Interviewer: The target is the addiction module toxin RelE: MHILTIILVRMTDKRFHLIYDTEFVVQMRSIERKYHSLIRETIEQQLVLEPDVETHNRKQLVRATTFGARWELRFDANNEFRLFYSIYPEKAEVHILAIGIKVRERLYIGGKEVKL

The starting binder is a nanobody, numbered sequentially like the target: EVQLVESGGGLVEAGGSLRLSCVASGLTFDTSAMAWFRQVPGQEREFVSHIIWEEIFAYYADSVKGRFTISRDNAKNAMYLQMNELKPDDTAVYYCAAAPRLSNNLDRPSVLDFWGQGTQVTVSS

Structure prediction before any mutation:
Amino acid sequence: MHILTIILVRMTDKRFHLIYDTEFVVQMRSIERKYHSLIRETIEQQLVLEPDVETHNRKQLVRATTFGARWELRFDANNEFRLFYSIYPEKAEVHILAIGIKVRERLYIGGKEVKL
Amino acid sequence: EVQLVESGGGLVEAGGSLRLSCVASGLTFDTSAMAWFRQVPGQEREFVSHIIWEEIFAYYADSVKGRFTISRDNAKNAMYLQMNELKPDDTAVYYCAAAPRLSNNLDRPSVLDFWGQGTQVTVSS
């Protein structure tokens, strides 16, 4: 059995479906359109295969947010974007719940400062 | 009652273009994902394209990538499919479909809740 074959089988067997919350769509409107491709590509690259594996960019939250997120994805060159999501392994689903931006240690979601 | 009404089908020569429209009523359009499927008689419905909310979140079957462009206009409750470089193999009834979830995996008929009646596209060689 080739090691490449084993790797390909594992990756194709563990794909998550992305479900976008309607509040996420509203919040995207407060983000400049030039970033929308980066946000889409990052979500698909990071969350379709191993959303439940902690990395430098993906962290499990100690407590769920008020909108139900258990995970945070940080991205962009300065880690300014914060994507909040939850994972439903039994359905192979990742629910994309909110998107925010950090400015000078303050988190803004939909243009409003939020404390988590 | 949800209704999806397709229009814009017709007869076109190979290499030509058509633009399909789908007007929706009875659903919350801007929180619904929209899709195009097509069907040749005697075959199952085939995925063509779907769009979550904007063109940057659009997905295409490999057979139409680069030739077809999906878009939506939430103010008009409408979805569109611009079809360029049409081939005889694109001949089919084209269906508009919708799901009340913003999902990236609307590539199977079973995950779509609402369907239009279809519009015929015929591409002559």

All structures and binding effects here are predictions, not experimental findings.

Binder Ile52 and Phe57 touch target Tyr20, with Phe57 also against target Arg40. Binder Tyr59 and Asn105 hydrogen-bond to target Glu44 and His17, respectively. If we introduce Ile52Glu, Phe57Ile, Tyr59Leu and Asn105Asp, should we expect improvement?

Designer: No, expect a steep decline. No reliable bound arrangement emerges. Losing two aromatic rings and placing a charge beside target Tyr20 could both hurt.

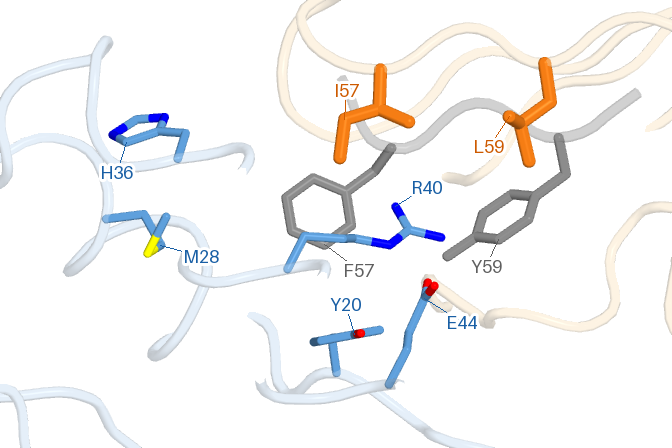
Binder changes Phe57Ile and Tyr59Leu, old side chains gray and new ones orange, with target Tyr20, Arg40 and Glu44 in blue. Here and below, any dashes link polar atoms that lie close in one sampled model; some don't hold up in repeat predictions, and the text doesn't count them.

Interviewer: Take those same rings, facing target Tyr20, Arg40 and Glu44. What is the impact of Phe57Tyr with Tyr59Phe?

Designer: Predicted binding strength decreases. Both new rings touch target Arg40, but their contacts with Tyr20 and Glu44 disappear. Phenylalanine lacks the hydroxyl that bonds to Glu44, which may contribute.

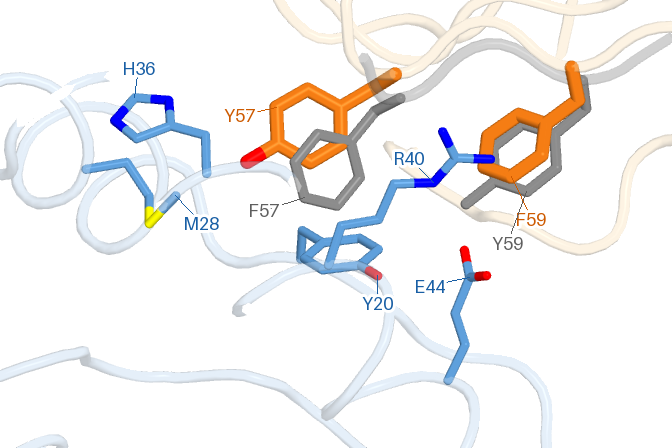
Phe57Tyr and Tyr59Phe near target Tyr20, Arg40 and Glu44.

Interviewer: Binder Asn104 hydrogen-bonds to the backbone of target Leu18, and binder Tyr59 to target Glu44. Would a Tyr59Pro, Asn104Gln mutant outcompete the parent sequence?

Designer: No, it is predicted to lose badly, and its placement is uncertain. Proline may distort the binder's backbone, while glutamine may be too long for the site.

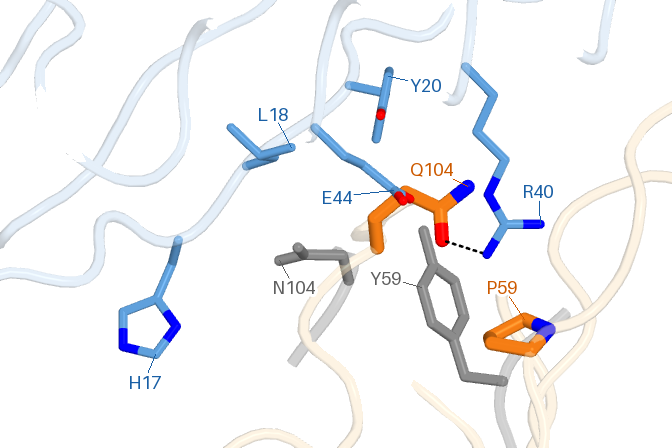
Asn104Gln and Tyr59Pro with target Leu18, Arg40 and Glu44.

Interviewer: In the binder's CDR2 loop, Ile52, Trp53 and Phe57 gather around target Tyr20, while Glu54 pairs with target Arg33. Do Ile52Val, Trp53Lys, Glu54Gln and Phe57Asp strengthen binding?

Designer: No, computed binding gets much weaker, with no dependable complex. Putting charges on a hydrophobic patch while removing a salt bridge is probably costly.

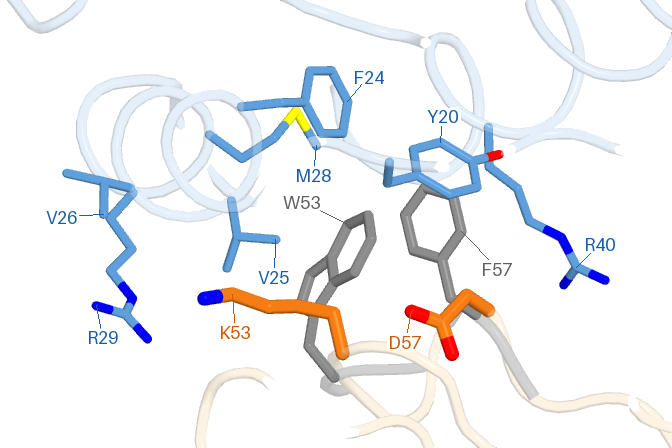
Phe57Asp and Trp53Lys overlaid on the parent pose, near target Tyr20, Phe24 and Val25.

Interviewer: Suppose I say that Phe57Tyr alone, at the ring touching target Tyr20 and Arg40, would impair recognition. True?

Designer: Not true; predicted recognition improves greatly, and this becomes the parent sequence. The ring keeps the same partners, so contacts don't explain the gain. The earlier mutant that also carries Tyr59Phe fares worse, which implicates the loss of binder Tyr59's hydroxyl there.

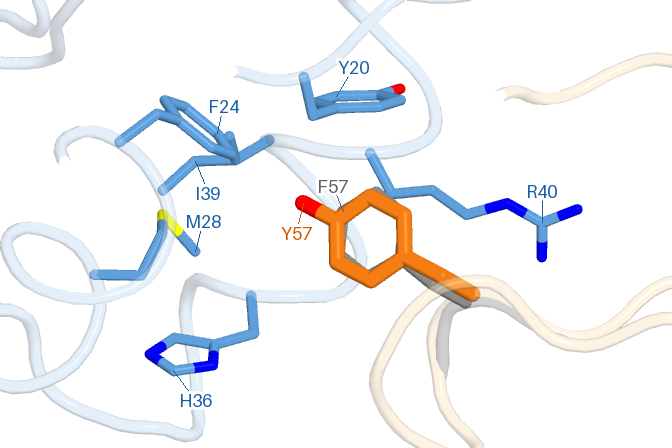
Phe57Tyr among target Tyr20, Phe24, Met28 and Arg40.

Interviewer: In the binder's CDR3 loop, Arg101 forms a salt bridge with target Glu93, Leu102 pairs backbones with target Tyr20, and Ser103 grazes target Leu18 and Ile19. Should we expect improvement from Arg101Phe, Leu102Ile and Ser103Tyr, plus Tyr59Asp opposite target Glu44?

Designer: No, expect a large decline. The binder finds no convincing position. The salt bridge cannot form, and the new aspartate may repel target Glu44.

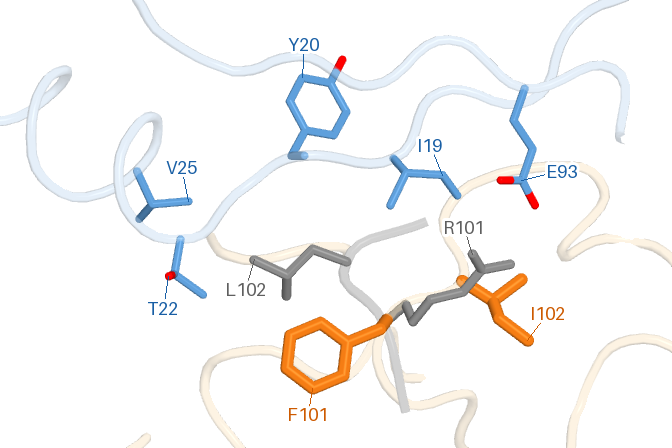
Leu102Ile and Arg101Phe overlaid on the parent pose, near target Ile19, Tyr20 and Glu93.

Interviewer: Ile52Val, Arg101Ala, Ser103Lys and Asn104Leu replace residues lining target Leu18, Ile19, Tyr20 and Glu93. Would this mutant outcompete the parent sequence?

Designer: No, it is expected to lose heavily. Its contacts are unclear, but alanine and leucine cannot supply the side-chain salt bridge and hydrogen bond that probably help anchor CDR3.

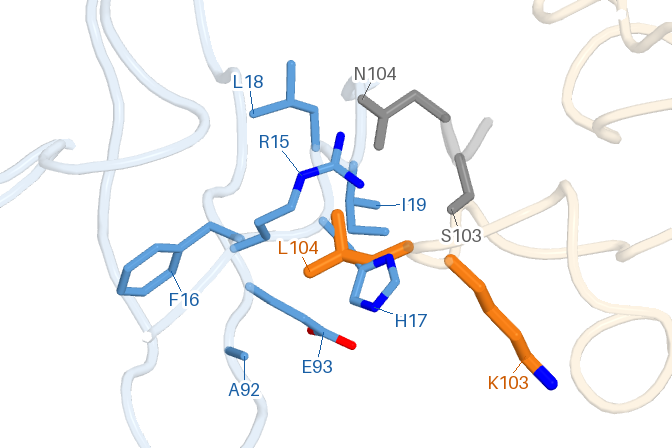
Asn104Leu and Ser103Lys overlaid on the parent pose, near target His17, Leu18 and Ile19.

Interviewer: Binder Thr31 touches target Thr22, and binder Ile56 meets target His36, Ser37 and Arg40. Do Thr31Lys and Ile56Val, with Arg101Glu and Ser103Gly beside target Ile19, strengthen binding?

Designer: No, modelled binding gets far weaker, without a trustworthy structure. Glutamate facing target Glu93 suggests repulsion, though no single change can be blamed.

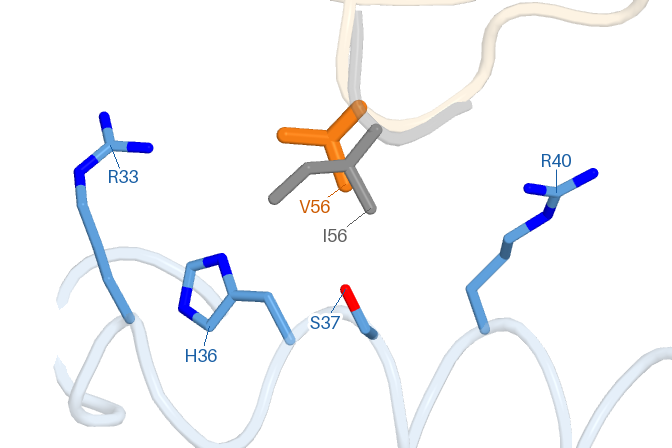
Ile56Val overlaid on the parent pose, near target His36, Ser37 and Arg40.

Interviewer: Binder Tyr59 bonds to target Glu44, while binder Arg101 lies along target Ile19 and reaches Glu93. Does Tyr59Phe with Arg101Trp strengthen binding?

Designer: No, predicted binding is much weaker, and the geometry is unresolved. Both target glutamates would lose polar partners, a plausible cause.

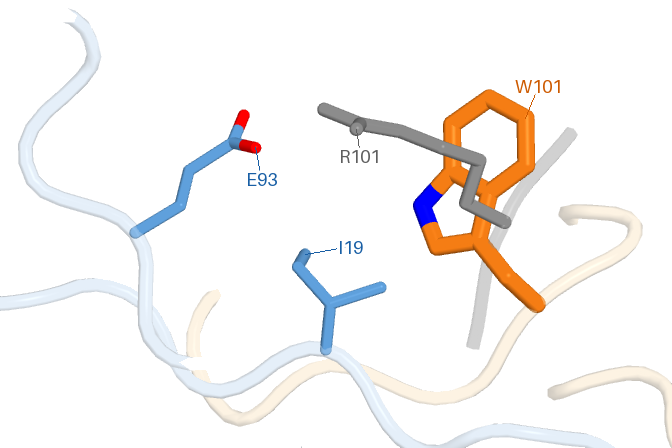
Arg101Trp beside target Ile19 and Glu93.

Interviewer: Binder Trp53 rests against target Tyr20, Phe24 and Val25. Trp53Gly would impair recognition. True?

Designer: True, predicted recognition is severely impaired, with no clear binding mode. In this parent sequence, removing the large ring probably sacrifices hydrophobic packing and loosens the loop.

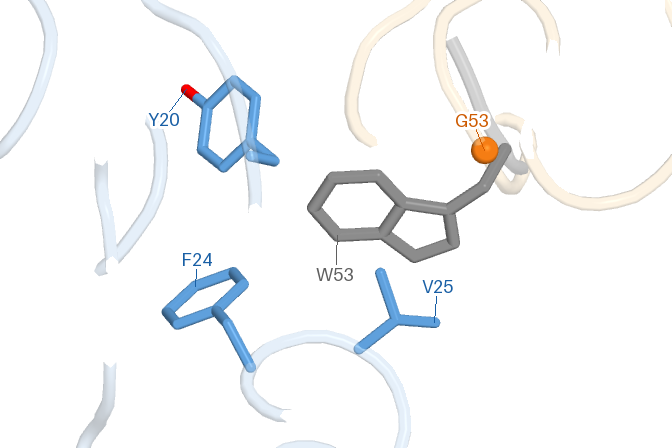
Trp53Gly overlaid on the parent pose, near target Tyr20, Phe24 and Val25.

Interviewer: Binder Ile56 sits against target His36 and Ser37, its backbone bonding to target Arg40. If we introduce Ile56Phe, should we expect improvement?

Designer: No, expect a sharp decline. Those contacts persist, and binder Glu54 gains a salt bridge to target Arg29, but binder Tyr57 loses target Tyr20. The bulkier ring may displace its neighbour.

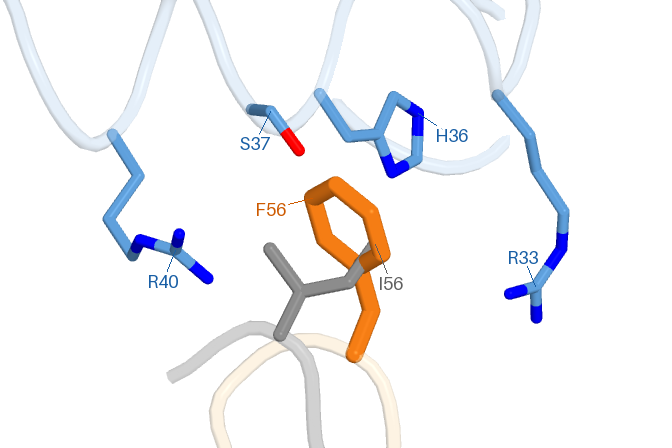
Ile56Phe beside target Arg33, His36, Ser37 and Arg40.

Interviewer: Binder Glu54 pairs with target Arg33, and binder Tyr57 touches target Tyr20 and Arg40. What is the impact of Glu54Asp with Tyr57Phe?

Designer: Predicted binding strength increases, making this the parent sequence. The salt bridge survives, binder Phe57 also reaches target Met28, and binder Ile56 gains target Arg33. With phenylalanine restored, only Glu54Asp separates this design from the start, so it accounts for the advantage over that sequence. The shorter acid may draw the loop closer.

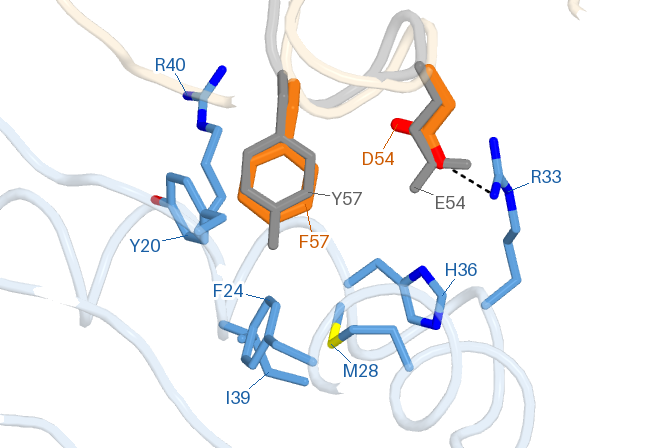
Tyr57Phe and Glu54Asp with target Tyr20, Met28, Arg33 and Arg40.

Interviewer: Binder Trp53 still covers target Tyr20, Phe24 and Val25, and binder Asn104 bonds to target Leu18. Would Trp53Gly with Asn104Asp outcompete the parent sequence?

Designer: No, it is predicted to lose by a wide margin. Binder Asp104 keeps the bonds to target Leu18 and adds contact with His17, but the glycine only brushes target Val25. The binder shifts, its Asp54 trading target Arg33 for Arg29, perhaps because the missing ring leaves a gap.

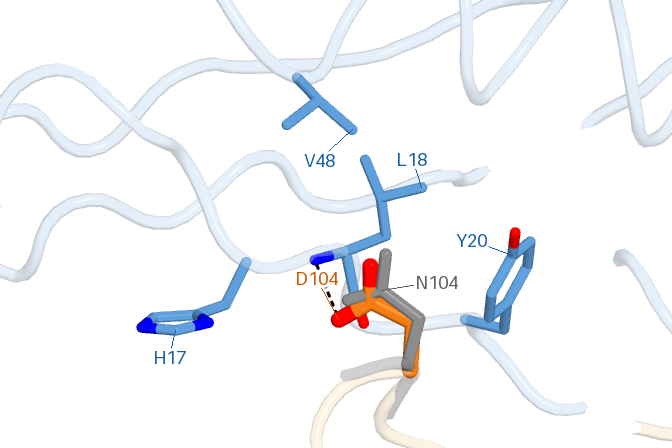
Asn104Asp near target His17, Leu18 and Tyr20.

Interviewer: Binder Glu55 pairs with target Arg33, Ala58 skims target Arg40, Tyr59 meets target Arg40 and Glu44, and Leu102 holds target Tyr20. Do Glu55Asp, Ala58Ser, Tyr59Phe and Leu102Tyr strengthen binding?

Designer: No, computed binding gets far weaker. The salt bridge remains and binder Tyr102 adds target Val25, but the serine makes no lasting contact and the phenylalanine hardly reaches target Glu44. The lost hydroxyl is again a suspect, though it isn't isolated here.

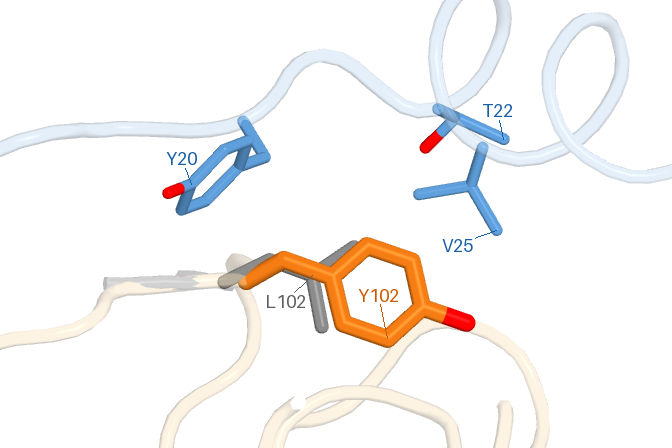
Leu102Tyr beside target Tyr20, Thr22 and Val25.

Interviewer: Binder Pro100 has no stable target contact, and binder Val111 only grazes target His17. Pro100Lys and Val111Asp, combined with Trp53Gly at the hydrophobic patch and Asn104Asp beside target Leu18, would impair recognition. True?

Designer: Not true; predicted recognition improves, and all four changes are kept. Binder Asp104 again engages target His17 and Leu18. Binder Asp30 gains a salt bridge and a backbone hydrogen bond to target Arg29, while binder Tyr59 loses target Glu44.

Together, Pro100Lys and Val111Asp rescue the otherwise unfavorable Trp53Gly and Asn104Asp pair, yet neither new residue steadily touches the target. They may act indirectly through loop shape.

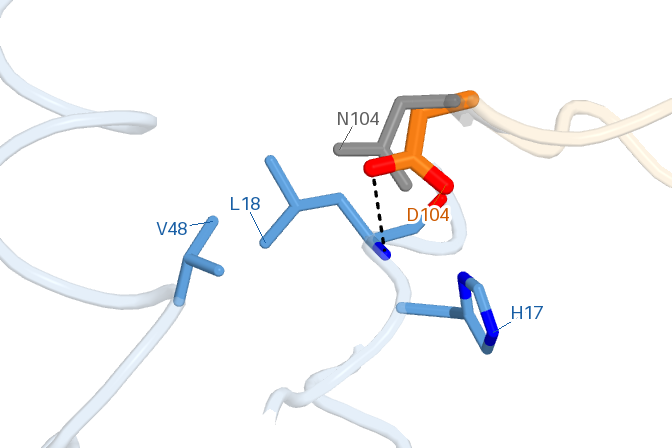
Asn104Asp near target His17, Leu18 and Val48.

Interviewer: Which design comes out best overall?

Designer: That last mutant, which is predicted to bind far better than the start. It carries Trp53Gly, Glu54Asp, Pro100Lys, Asn104Asp and Val111Asp: EVQLVESGGGLVEAGGSLRLSCVASGLTFDTSAMAWFRQVPGQEREFVSHIIGDEIFAYYADSVKGRFTISRDNAKNAMYLQMNELKPDDTAVYYCAAAKRLSDNLDRPSDLDFWGQGTQVTVSS

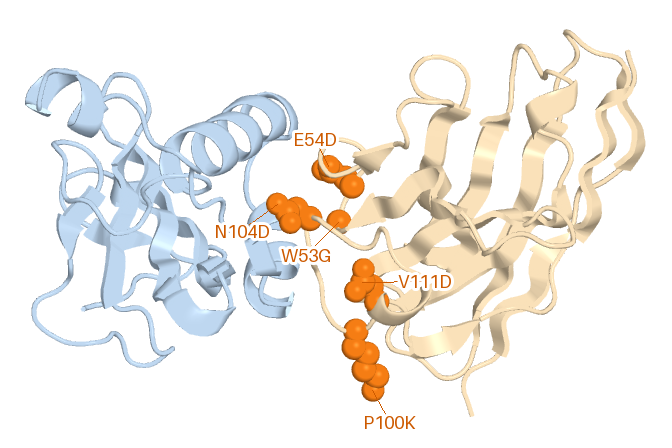
The final complex, target pale blue and binder pale orange, with side chains that differ from the start as orange spheres.

Interviewer: What does this target want from a binder?

Designer: The predictions favor hydrophobic packing around target Tyr20, supplied by binder Ile52, Leu102 and an aromatic ring at 57. They also favor acids at binder 30, 54 and 55 facing the helix bearing target Arg29 and Arg33, with aspartate preferred at 54. Binder Ile56 through Tyr59 lie against target Arg40.

Along the target's strand, binder Leu102 and Asp104 pair backbones with target Tyr20 and Leu18, while binder Arg101 offers a long, positive side chain to target Ile19 and Glu93.

The predictions argue against phenylalanine at binder 56 and for keeping Tyr59, although its bond to target Glu44 is absent from the best design. Mutants replacing binder Ile52 or Arg101 all fare poorly, but always alongside other changes. Avoid removing binder Trp53 alone: its loss is tolerated here only in the company of Pro100Lys, Asn104Asp and Val111Asp.